# Mutating a minibinder against an XRE family regulator

The target is an XRE family transcriptional regulator from Burkholderiaceae, possibly just one domain of it.

Target sequence: MPIHYKHPPAKNLADLKAELGLTGKQMADLCWLAGDQHWRKYTNPRDPRPMSAQMLFTMMAQLELDKETLERIFERMRRAGAEFSPVPDGEQQP

Starting binder sequence: SSEERLDAVLDEIVELFQRVAEEEAAGNENIAETDPEINQRMVDLAEALLEAVRERDAERAAEARS

Predicted structure:
Amino acid sequence: MPIHYKHPPAKNLADLKAELGLTGKQMADLCWLAGDQHWRKYTNPRDPRPMSAQMLFTMMAQLELDKETLERIFERMRRAGAEFSPVPDGEQQP
Amino acid sequence: SSEERLDAVLDEIVELFQRVAEEEAAGNENIAETDPEINQRMVDLAEALLEAVRERDAERAAEARS
């Protein structure tokens, strides 16, 4: 039975994190996971959790889509009752 | 129009996220990871989104020249 979606190998996800220069917590934030301990489930080299297409889309949309298109998606999600927020970069930075 | 096509794709993506959220609330916490139909639907919508964005950008570029 052909399956069109095949999840990324854990090594490829670990490589992506390294290329972005992000911490595990920052990767978890992109995936809307609660913290680094959840991100590590997907990069575990022995028994990785398979990343859903939806989670991968969530992460890649934030990294790759133009700002207008991403904001249109977020606005629709807010109207449906979703809550998500990275705080805008211009608010306060340490 | 390309804008109408993009709007339709965005609506479908959000509907898929809502469908998964409803299943999770009903107790199926891993449906996004385990259901091949849902995974395939997400891929199909991602491809449709790419096409719709490219069409919008092309139309806007053509209009900017006129």

All structures and binding effects here are computed estimates that only experiments could confirm.

## Step 1: L10I

Q: L10, in the binder's first helix, rests against target R72, I73 and R76. What happens when it becomes its isomer, isoleucine?

A: Predicted affinity rises, and L10I enters the running best. I10 keeps target I73 and R76 but leaves R72, while binder Q40 gains a hydrogen bond to the backbone of target I3. Branching closer to the backbone may fit this spot better.

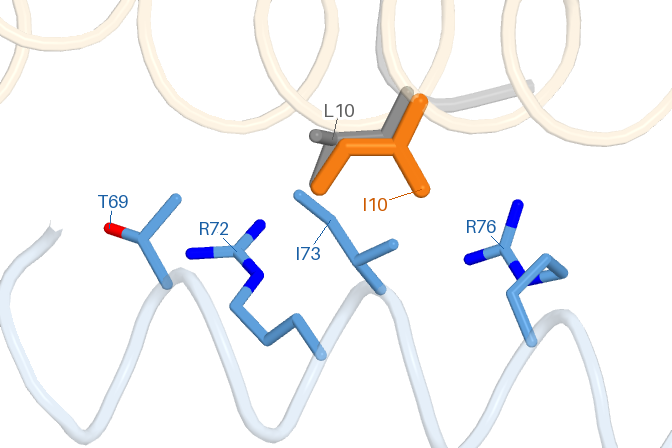
L10I beside target T69, R72, I73 and R76, with the old side chain gray, the new one orange and target residues blue. Dashes in these pictures mark polar contacts in a single prediction; some don't hold up in repeat predictions, and the text doesn't count them.

## Step 2: D7E+F17Q+Q18R

Q: Along the first helix, D7 forms salt bridges with target R72 and R76, F17 nestles among target W32, Q54, F57 and M77, and Q18 touches and hydrogen-bonds to target A80. What if all three change?

A: The combination is predicted to be strongly deleterious and is dropped. No reliable complex emerges. Putting a polar amide into a largely hydrophobic patch is a plausible cause, though this step cannot isolate it.

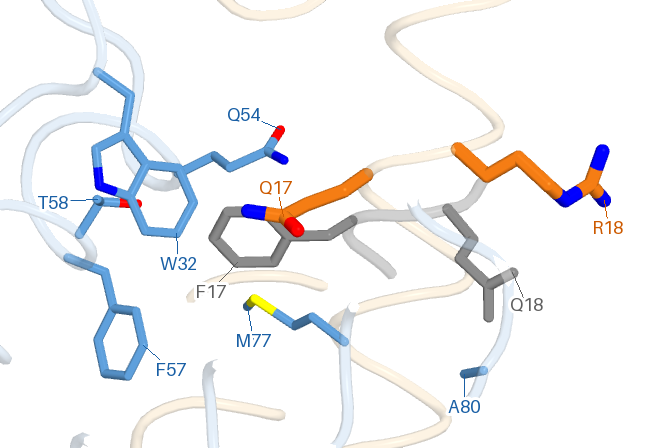
F17Q and Q18R with target W32, Q54, F57, M77 and A80.

## Step 3: V43P

Q: V43, in the binder's second helix, lies against target I3 and Y5. How does proline fare there?

A: It underperforms in silico, so valine stays. P43 touches the same residues, but binder N39 stops packing against target A53, and binder N30 loses its hydrogen bond to target R49. Lacking a backbone NH, proline probably distorts the helix.

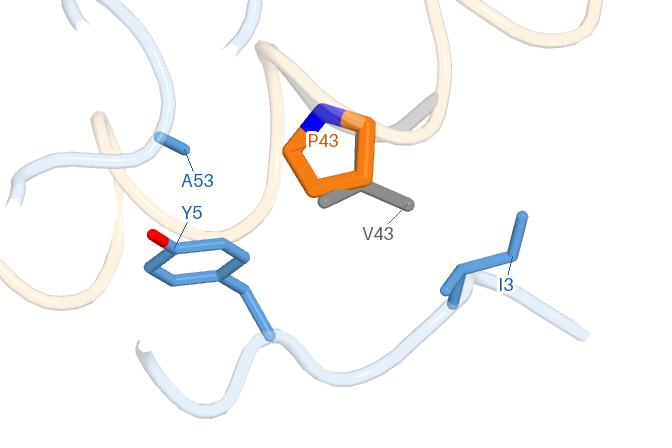
V43P with target I3, Y5 and A53.

## Step 4: Q18M+N30G+A62R

Q: Binder Q18 hydrogen-bonds to the backbone of target A80, loop residue N30 bonds to target R49, and A62 in the second helix has no steady partner. What does replacing them do?

A: The set is predicted to be neutral and is not kept. M18 touches target A80 and A82, while G30 and R62 make no lasting contact. Both hydrogen bonds vanish, so they may matter little or be offset by the new packing.

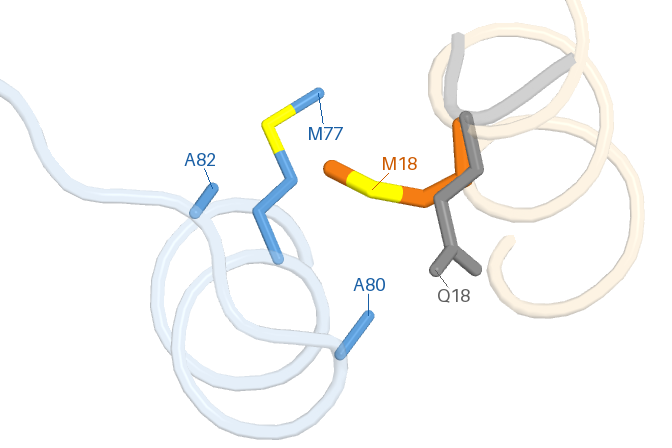
Q18M with target M77, A80 and A82.

## Step 5: I13Y+E33L

Q: I13 in the first helix leans on target F57. E33 in the loop hydrogen-bonds to target Y42 and forms a salt bridge with target R49. What comes of tyrosine and leucine here?

A: Predicted affinity falls sharply, and the pair is discarded. The binder cannot be placed with confidence. Tyrosine may crowd target F57, and leucine cannot make glutamate's polar bonds, so either could be responsible.

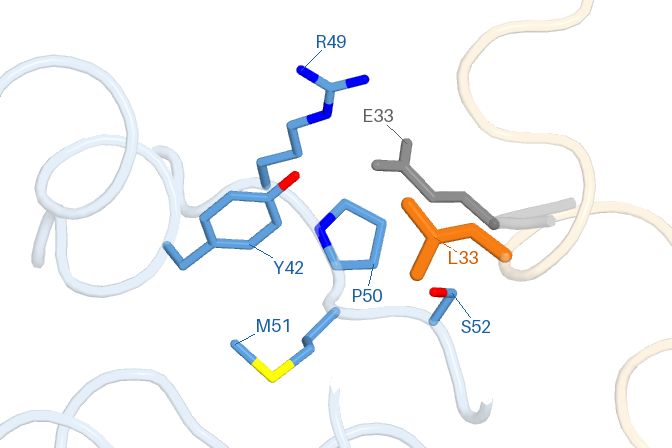
E33L laid onto the earlier design's pose, near target Y42, R49 and P50.

## Step 6: I10L+E47P

Q: Binder I10 touches target I73 and R76, and E47 in the second helix touches target I3. What if leucine returns at 10 while proline enters at 47?

A: The variant is far inferior by the score and is set aside. L10 keeps both partners, but P47 loses target I3. Undoing step 1 presumably costs something, and a proline within the helix likely adds to it.

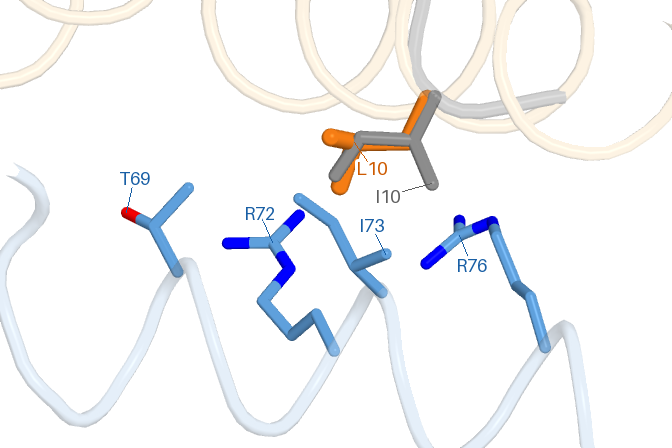
I10L with target T69, R72, I73 and R76.

## Step 7: E3A

Q: E3, at the start of the first helix, forms a salt bridge with target R72. What does trimming it to alanine do?

A: The mutation is predicted to be harmful, so E3 remains. A3 has no stable contact with the target, which suggests that the charge pair contributes even at the helix's end.

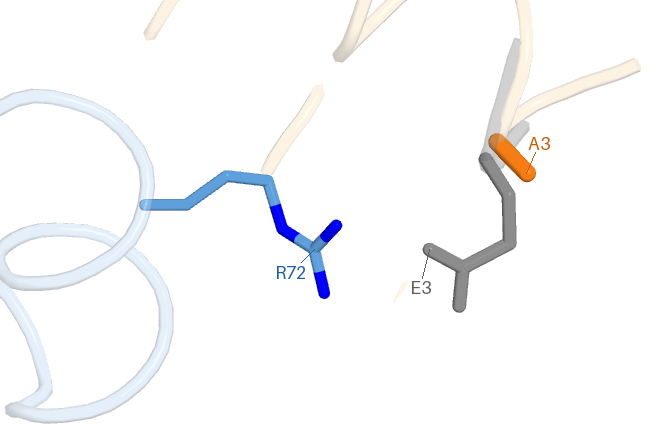
E3A with target R72.

## Step 8: E33F

Q: Binder E33 makes its polar bonds to target Y42 and R49. How does a phenylalanine ring compare?

A: Predicted affinity falls, and glutamate stays. F33 rests on target P50 instead, and the hydrogen bonds from binder N30 and Q40 also disappear. Nonpolar contact apparently cannot repay the lost polar network.

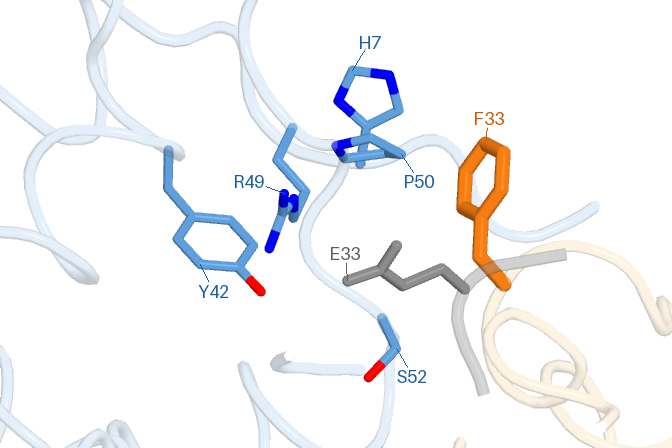
E33F with target Y42, R49, P50 and S52.

## Step 9: F17N+N30Q+M42L

Q: Binder F17 sits among target W32, Q54, F57 and M77, and binder N30 bonds to target R49. M42, in the second helix, covers target A53, Q54 and F57. What follows from changing these three?

A: The variant underperforms badly in silico and is dropped. N17 only hydrogen-bonds to target Q54, Q30 has no steady partner, and binder E33 loses its bond to target Y42. Since L42 keeps methionine's partners, the missing ring is the likelier cause, though unproven.

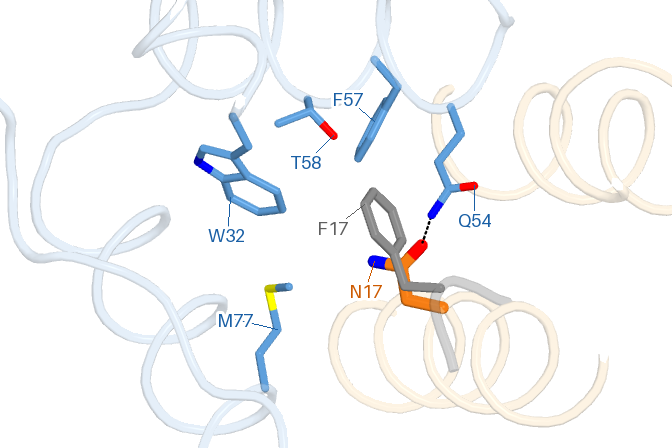
F17N with target W32, Q54, F57 and M77.

## Step 10: F17H+E33Y

Q: Suppose polar rings replace both binder F17, in the patch around target W32, and binder E33, beside target Y42 and R49. What then?

A: The pair is predicted to be very harmful, leaving the running best unchanged. H17 touches and hydrogen-bonds to target Q54 alone, while Y33 shifts to target P50 and S52. Lost hydrophobic packing and the lost salt bridge probably both count.

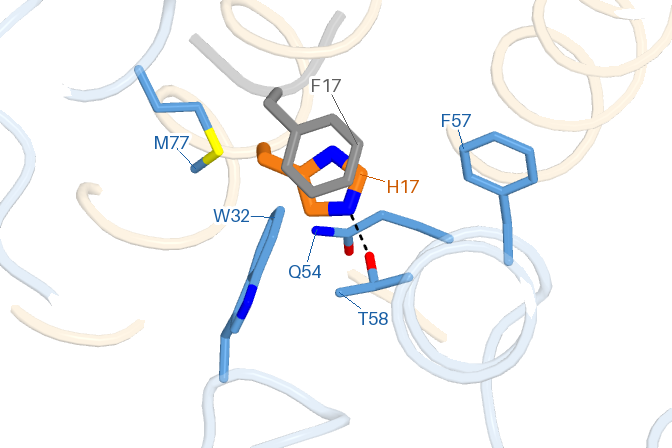
F17H with target W32, Q54, F57 and M77.

## Step 11: F17D+A32L+N39K

Q: Binder F17 fills that same patch, and loop residue A32 grazes target S52 and Q54. N39, in the second helix, touches target Y5 and A53 and bonds to the latter's backbone. How do aspartate, leucine and lysine fare?

A: Predicted affinity falls steeply, and none is kept. No dependable bound arrangement is found. Burying a charge at 17 is probably costly, and the two larger side chains may also clash.

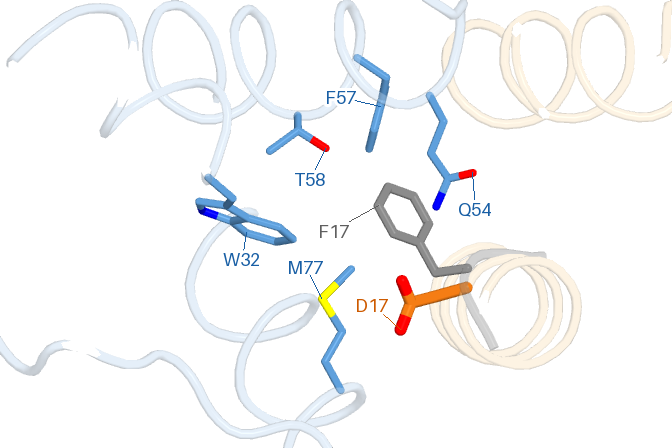
F17D laid onto the earlier design's pose, with target W32, Q54, F57 and M77.

## Step 12: V14Q+N39G+Q40R

Q: V14 in the first helix meets target R76 and M77, while binder N39 and Q40 bond to the backbone at target A53 and I3, respectively. What is the effect of replacing all three?

A: By the score, the result is far inferior, and it is discarded. The modelled complex is too uncertain to show why. Glutamine may suit valine's nonpolar contact poorly, and glycine may loosen the second helix.

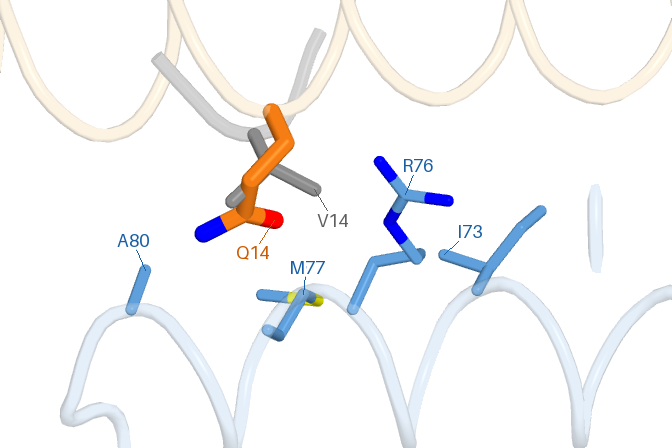
V14Q with target I73, R76, M77 and A80.

## Step 13: F17L

Q: Binder F17 spans target W32, Q54, F57 and M77. What happens when leucine, also hydrophobic, is the only mutation?

A: It is predicted to be strongly deleterious, so F17 stays. L17 reaches target Q54 and M77 but neither aromatic residue, and binder V20 loses target Q54. The site seems to need the size and flat face of the ring as well as its hydrophobicity.

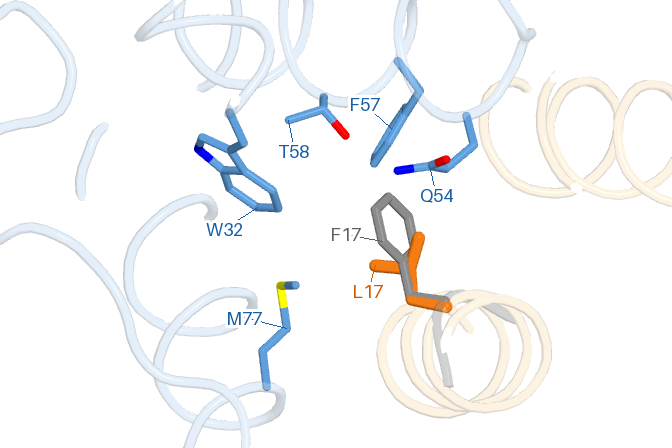
F17L with target W32, Q54, F57 and M77.

## Step 14: Q18L+Q40A

Q: Binder Q18 and Q40 hydrogen-bond to the backbone at target A80 and I3, respectively. What if both become nonpolar?

A: The pair outperforms the running best in silico and is carried forward. L18 lies against target A80, and A40 against target I3. Simple packing may be worth more here than hydrogen bonds that compete with water, although neither mutation can claim the gain alone.

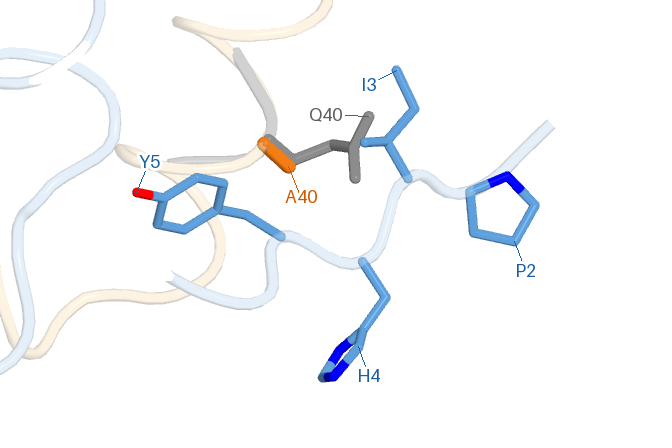
Q40A with target P2, I3, H4 and Y5.

## Step 15: M42N

Q: Binder M42 stretches across target A53, Q54 and F57. How does the shorter, polar asparagine do?

A: Predicted affinity falls a long way, and methionine is retained. N42 keeps target A53 and Q54 but misses F57, and binder E33 loses its bond to target Y42 and its packing against R49. Nonpolar reach toward target F57 appears important.

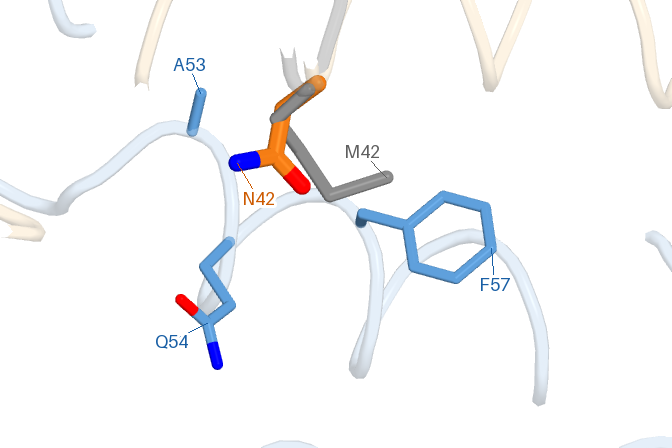
M42N with target A53, Q54 and F57.

## Step 16: L16H+E23L+D44E

Q: L16 and E23 in the first helix have no steady target partners, and D44 in the second touches target I3. What do mutations here bring?

A: Together they are predicted to be beneficial, and they join the running best. H16 just brushes target Q54, L23 makes no lasting contact, and E44 still touches target I3. These contacts do not explain the gain.

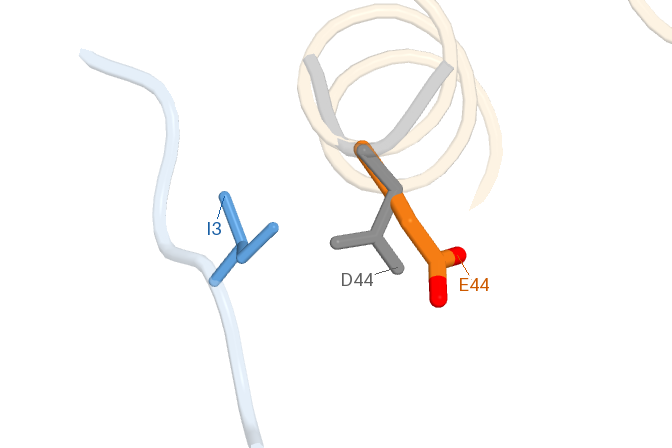
D44E with target I3.

## What this target wants

The overall best design carries L10I+L16H+Q18L+E23L+Q40A+D44E. It is far superior to the start by the score, and its interface is predicted with confidence.

Final binder sequence: SSEERLDAVIDEIVEHFLRVAELEAAGNENIAETDPEINARMVELAEALLEAVRERDAERAAEARS

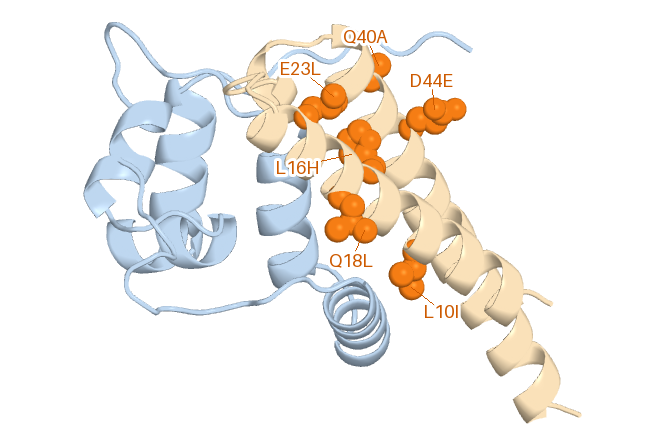
The final complex, with the target pale blue, the binder pale orange and side chains that differ from the start as orange spheres.

The predictions favor a hydrophobic center, with phenylalanine at binder position 17 against target W32, F57 and M77, and a long nonpolar side chain at binder position 42 reaching target F57. Single mutations support both, as well as isoleucine over leucine at 10. Binder I13, V14 and N39 surround this center, but change only in combinations. At the edges, nonpolar L18 and A40 are favored as a pair.

The predictions also favor acidic side chains facing the target's arginines, notably binder E3 at target R72 and binder E33 at target R49 and Y42. They argue against removing those charges, placing a smaller or polar residue at 17, putting a short polar one at 42, or introducing proline into the second helix.